Designing a minibinder against an Enterobacteriaceae S8 family serine peptidase

The binder covers a face of the target made of strands and their adjoining loops, along with a stretch near the end of the chain. The target is an S8 family serine peptidase from Enterobacteriaceae, possibly just one domain of it, and the binder is a largely helical protein of 85 residues.

Target sequence: MKIITLFMIFFLTSCTTHNEQKTYENTERVIVTYSEGSKSIILADASRAGLPVVYEMNNMNIVVLSIPEKNVEQVIKRLESLDGVLGVQKDRKEVSLQ

Starting binder: DLLDEVYSIKMSRTEFIVFRRALLKLSEAKKNGDYEKIENIIDEFIEFLKDENTDNEVLIEIIFRFLKNGDEEFIERFLKFEPVQ

The two are predicted to dock like this:
Amino acid sequence: MKIITLFMIFFLTSCTTHNEQKTYENTERVIVTYSEGSKSIILADASRAGLPVVYEMNNMNIVVLSIPEKNVEQVIKRLESLDGVLGVQKDRKEVSLQ
Amino acid sequence: DLLDEVYSIKMSRTEFIVFRRALLKLSEAKKNGDYEKIENIIDEFIEFLKDENTDNEVLIEIIFRFLKNGDEEFIERFLKFEPVQ
Repeated sequence: MKIITLFMIFFLTSCTTHNEQKTYENTERVIVTYSEGSKSIILADASRAGLPVVYEMNNMNIVVLSIPEKNVEQVIKRLESLDGVLGVQKDRKEVSLQ
Repeated sequence: DLLDEVYSIKMSRTEFIVFRRALLKLSEAKKNGDYEKIENIIDEFIEFLKDENTDNEVLIEIIFRFLKNGDEEFIERFLKFEPVQ
């Protein structure tokens, strides 16, 4: 058995443990753009509210959160009020610049 | 025209925001001569595209053309336009 195969099995087990428990809940992704130094404020708020972090893009200062649809507008308004948040947008269908 | 090419690409809202942010950060890193940050931004963007399973390789080509040519006018024009709602 190759080391790569063992690593893939471990990785799949970790993924299974983390996310398979979410059933019956509709969620939306929300993109949070922040100024340098504000990541911890956003992550602390997400942790306190139990919101999964989908992406952390530290070099681009972006955090993508998964939010229950029922709460998404309330959460967006709260996130927009946090110090250092530059913008909060819902994930939507494809866009073009015109 | 590079801007016309970007306009023709079908992107999710998330792809657009990440791509726009990538260009902004790359422009800053290039001005500062911070090649390590440039590499990290590109790696982060490529990983994002793989995770989204979109295979929008044209966005990567646009980034490299921007880095090669250093067109600050393109960035200013691109960042002034908002997506049509």

All structures and binding outcomes here come from computation, and none has been measured. Each round makes substitutions in the working design, meaning the best binder so far.

1. What does V6R + E44M do to the starting binder? Result: it scores far below it. Binder E44 hydrogen bonds to the backbone of target loop residues N58, N59 and M60. Methionine still lies against that loop but cannot make those bonds, a likely source of the loss. Binder R6 also gives up valine's faint contact with target L97.

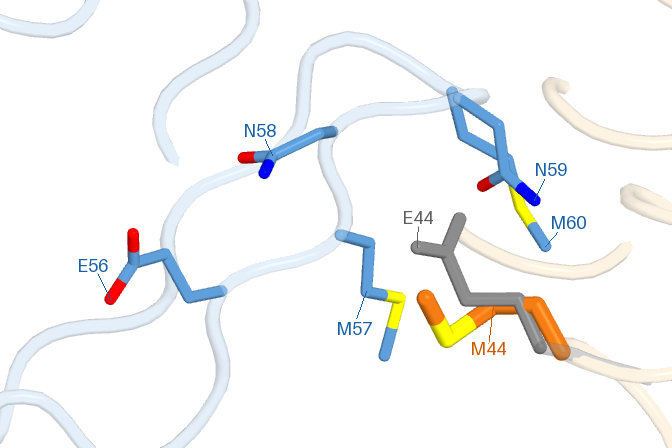
E44M beside target E56 to M60, with the old side chain gray, the new one orange and target residues blue. The close-ups each come from a single predicted structure, whose polar contacts are dashed; a bond that most other predictions lack is treated as absent in the text.

2. How does Y7F + E44D + Q85N fare? Result: the set is predicted to be damaging. Aspartate keeps the charge but is shorter, bonding to target N59 without reaching the loop backbone. Binder positions 7 and 85 lose their light contacts too, so the cost cannot be assigned to E44D alone.

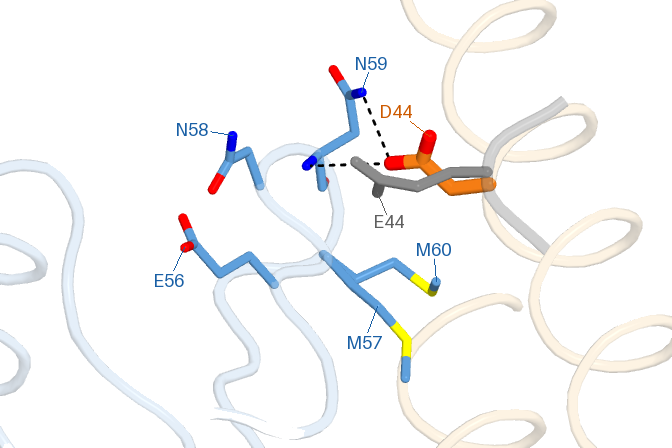
E44D with target residues E56 to M60.

3. What about M11K + T14D + E44Y? Result: this scores far below the working design. The original residues hydrogen bond to target V95, D91 and the N58 to M60 loop, respectively. The variant cannot be placed reliably on the target, leaving no new contacts to interpret.

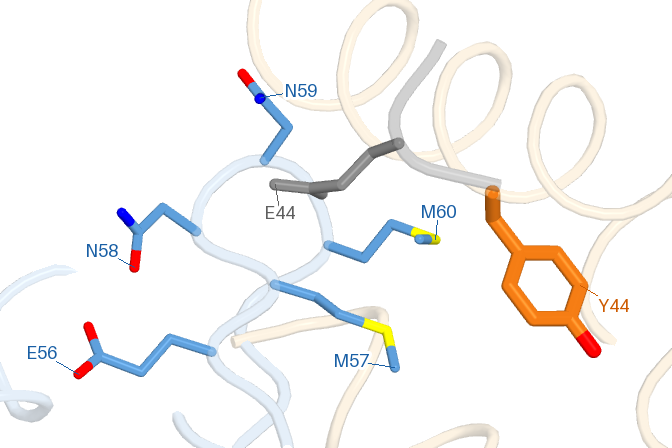
E44Y laid onto the earlier design's pose, beside target E56 to M60.

4. What happens with R21I + E44V? Result: the pair is predicted to be severely damaging. Binder R21 bonds to the backbone of target Y34 and M60, so both substitutions replace hydrogen-bonding side chains with short hydrocarbons. That may explain the drop, though the variant's placement is uncertain.

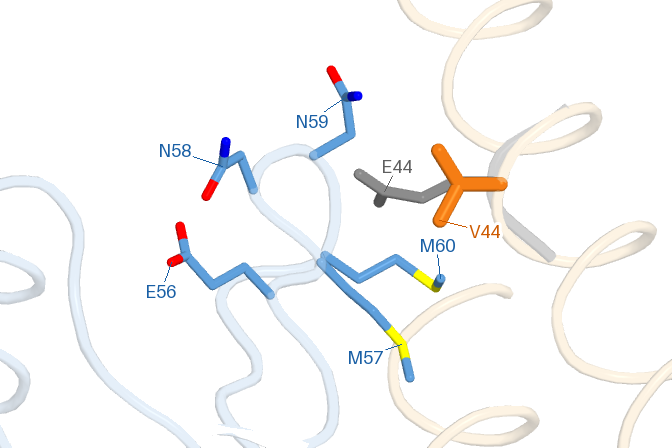
E44V laid onto the earlier design's pose, with target E56 to M60.

5. How does T14L + E82H compare? Result: it scores above the starting binder and becomes the working design. On helix 2, binder T14 touches target I31 and bonds to D91. Leucine keeps I31, bonds to D91 through the backbone and adds target Y55, plausibly filling this hydrophobic patch better. Binder position 82 makes no lasting contact before or after, but neither substitution is tested alone.

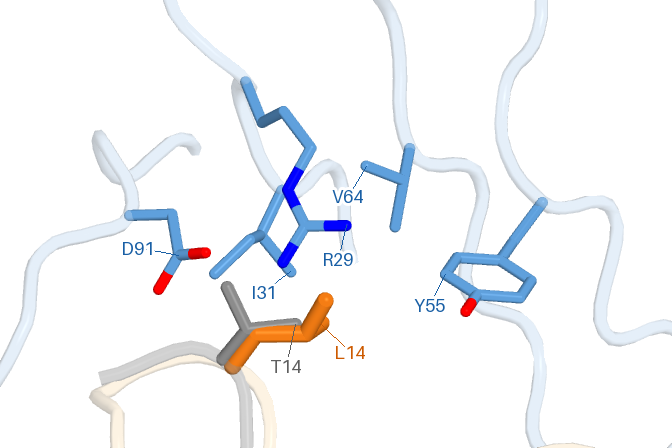
T14L among target R29, I31, Y55, V64 and D91.

6. What follows from R21E + I41Q + E44V? Result: the variant scores far below the working design. Binder E21 keeps only a contact with target M60, dropping T33, I62 and the backbone bonds. Binder Q41 and V44 have no settled contact. Losing hydrogen bonds from both helices to the same target loop probably matters most.

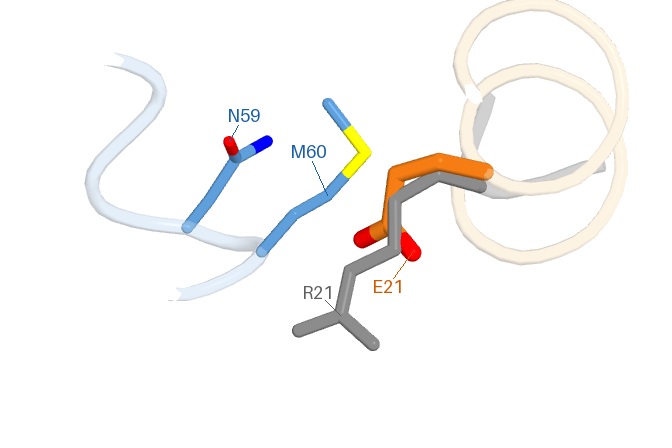
R21E near target N59 and M60, with the old binder laid onto the new pose.

7. What does Y7K + I17V + R21Q bring? Result: it is predicted to be advantageous and is carried forward. Binder Q21 retains target T33, I62 and the bond to M60's backbone, suggesting that a positive charge is unnecessary here. Binder V17 keeps target I31 and releases Q89, which binder R13 now touches, while K7 has no stable partner. These contacts do not clearly explain the gain.

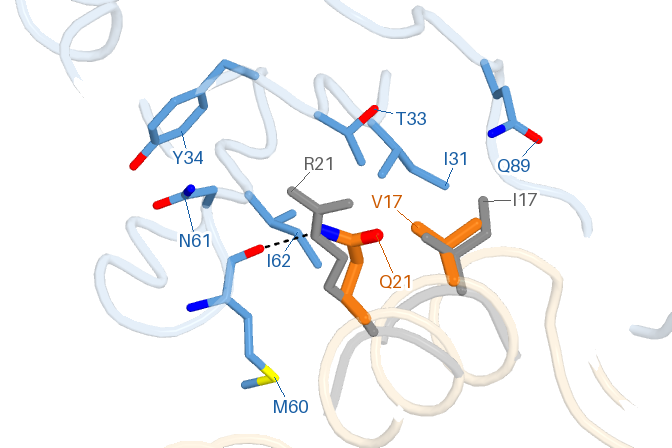
R21Q and I17V with target I31, T33, Y34, M60, I62 and Q89.

8. Where does V6L + N40D + D51R land? Result: about level with the working design, which stays. Binder L6 rests on target L97, and binder R51 keeps target Y55 while adding a bond to V54's backbone. Binder position 40 still only grazes target N59. Extra contacts need not improve predicted binding.

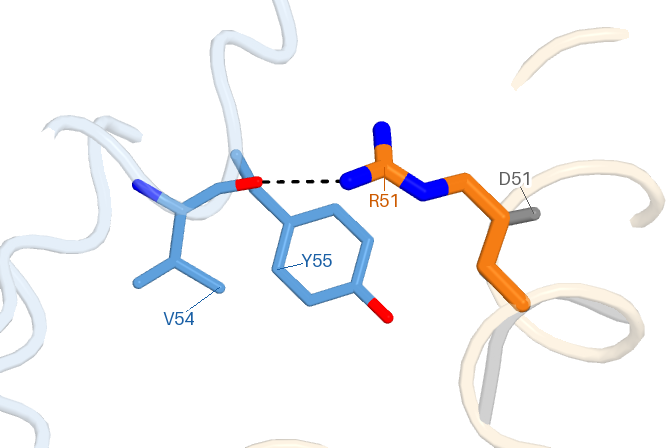
D51R beside target V54 and Y55.

9. What is the effect of V18Y + A22M + N40D? Result: the combination is predicted to be damaging. Binder V18 sits against target M57, M60 and I62. Tyrosine loses I62, while binder M22 presses on target M60. Binder Q21 loses target T33, and binder E44 loses its bond to M60's backbone, so the added bulk may disturb the neighbours' fit.

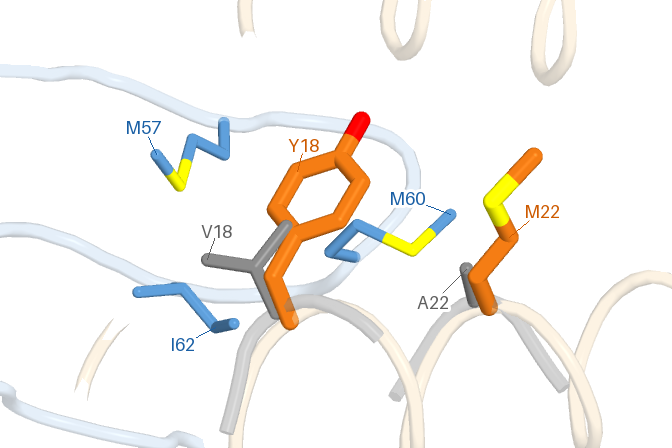
V18Y and A22M with target M57, M60 and I62.

10. How about R13L + N40D? Result: the pair is predicted to be tolerated, with no gain, and is not kept. Leucine loses arginine's bond to target K90 but touches I31 and removes a positive charge near target R92. These effects may cancel, and the backbone bond to R92 survives.

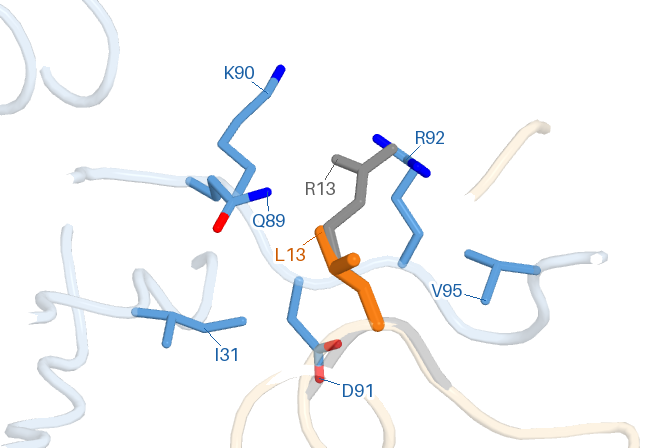
R13L with target I31, Q89 to D91, R92 and V95.

11. What comes of R13S + K37E + E44D? Result: it scores about the same, leaving the working design unchanged. Binder S13 preserves the backbone bond to target R92, and binder E37 only skims target N59. Binder D44 again bonds to N59 alone. A new salt bridge from binder K25 to target E36 may compensate, or aspartate may simply cost little.

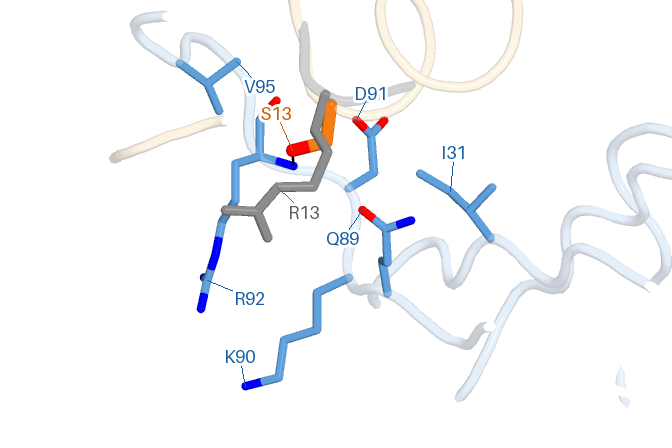
R13S with target I31, Q89 to R92 and V95.

12. How does F48N + D51T + E52K perform? Result: it scores below the working design. All three original helix 3 residues lie against target Y55, and binder E52 also hydrogen bonds to it and forms a salt bridge with target R29. Afterwards, binder N48 keeps only target M57, Y55 is scarcely touched and the salt bridge is gone. Uncovering the ring and reversing the charge could both contribute.

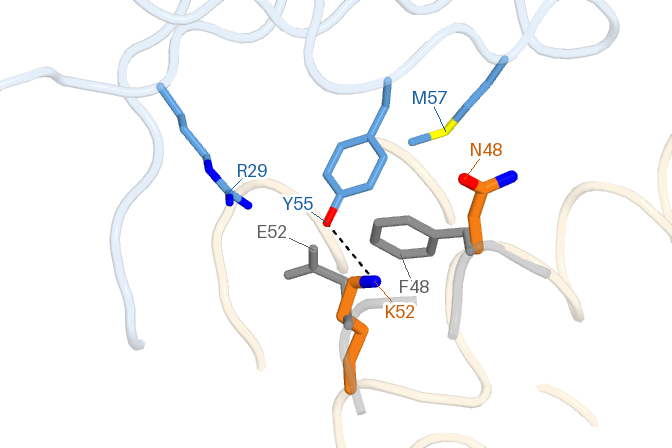
F48N and E52K with target R29, Y55 and M57.

13. What does V18A + F81M + P83A do? Result: it scores above the working design and replaces it. Binder A18 only brushes target M60 and I62, while binder A22 now settles against M60. Binder M81 keeps target L97 and Q98, and binder A83 keeps V95. Binder M11 and R13 gain target L97 and V95, respectively. Smaller side chains may permit closer seating, though their separate effects are unknown.

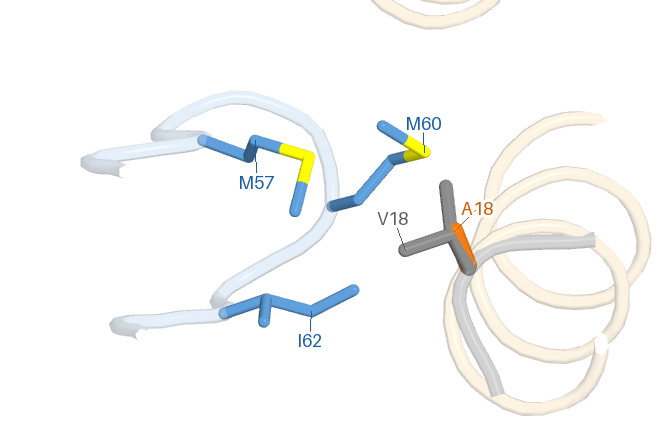
V18A beside target M57, M60 and I62.

14. Where does D51M + M81Y fall? Result: it is predicted to be tolerated, without improvement, and is set aside. Binder M51 still meets target Y55, and binder Y81 still meets target L97 and Q98. Both positions appear to accept varied chemistry.

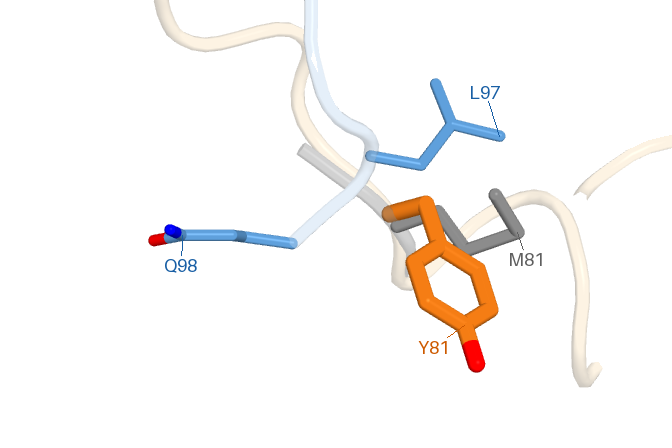
M81Y beside target L97 and Q98.

15. What happens with K10Y + M11D + V84L? Result: the set is predicted to be severely damaging. Binder K10 loses target E94, and binder positions 11 and 84 lose their packing and their backbone bonds to target V95 and S96. The binder also shifts position. Side chains probably help align these backbones, but no single substitution can be blamed.

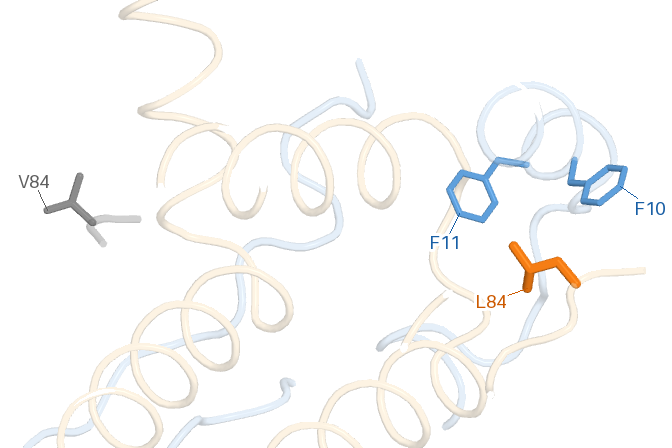
V84L with target F10 and F11, the old binder laid onto the new pose.

16. How does N40D + Q85N compare? Result: it scores about level, and the working design stands. The shorter binder N85 loses glutamine's hydrogen bond to target R92, while binder K37 gains one to target N59, which D40 hardly reaches. The terminal bond seems dispensable in this setting.

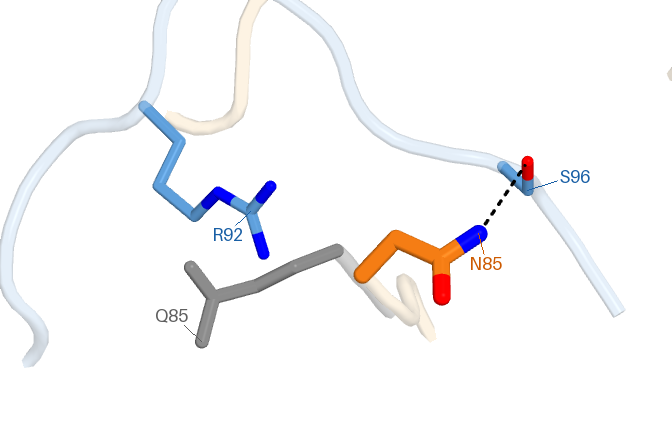
Q85N with target R92 and S96.

The best design comes from round 13 and scores far above the start. It carries Y7K + T14L + I17V + V18A + R21Q + F81M + E82H + P83A, and its interface is predicted with confidence.

Final binder: DLLDEVKSIKMSRLEFVAFRQALLKLSEAKKNGDYEKIENIIDEFIEFLKDENTDNEVLIEIIFRFLKNGDEEFIERFLKMHAVQ

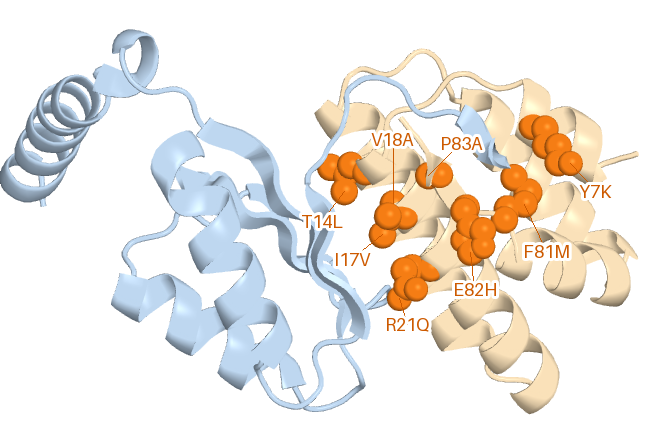
The final complex, with the target pale blue, the binder pale orange and side chains that differ from the start as orange spheres.

What does this target want from a binder? At the target's N58 to M60 loop, the predictions favor side chains that can hydrogen bond to the backbone: glutamate at binder position 44 and glutamine or arginine at 21. Aspartate at 44 is tolerated in one combination, whereas every variant with a hydrophobic or aromatic residue there scores far lower, always alongside other substitutions.

Across the strands, the predictions favor binder L14 and V17 on target I31, small residues at binder positions 18 and 22, and binder F48 and E52 around target Y55, with E52 paired to target R29. Along the target's tail, they favor keeping binder M11 and V84 and their backbone pairing. Binder positions 13, 40, 51 and 81 look more permissive. The changes to avoid, as far as these combined substitutions can show, are added bulk at 18 and 22, stripping the contacts around target Y55, and disrupting the pairing with target V95 and S96.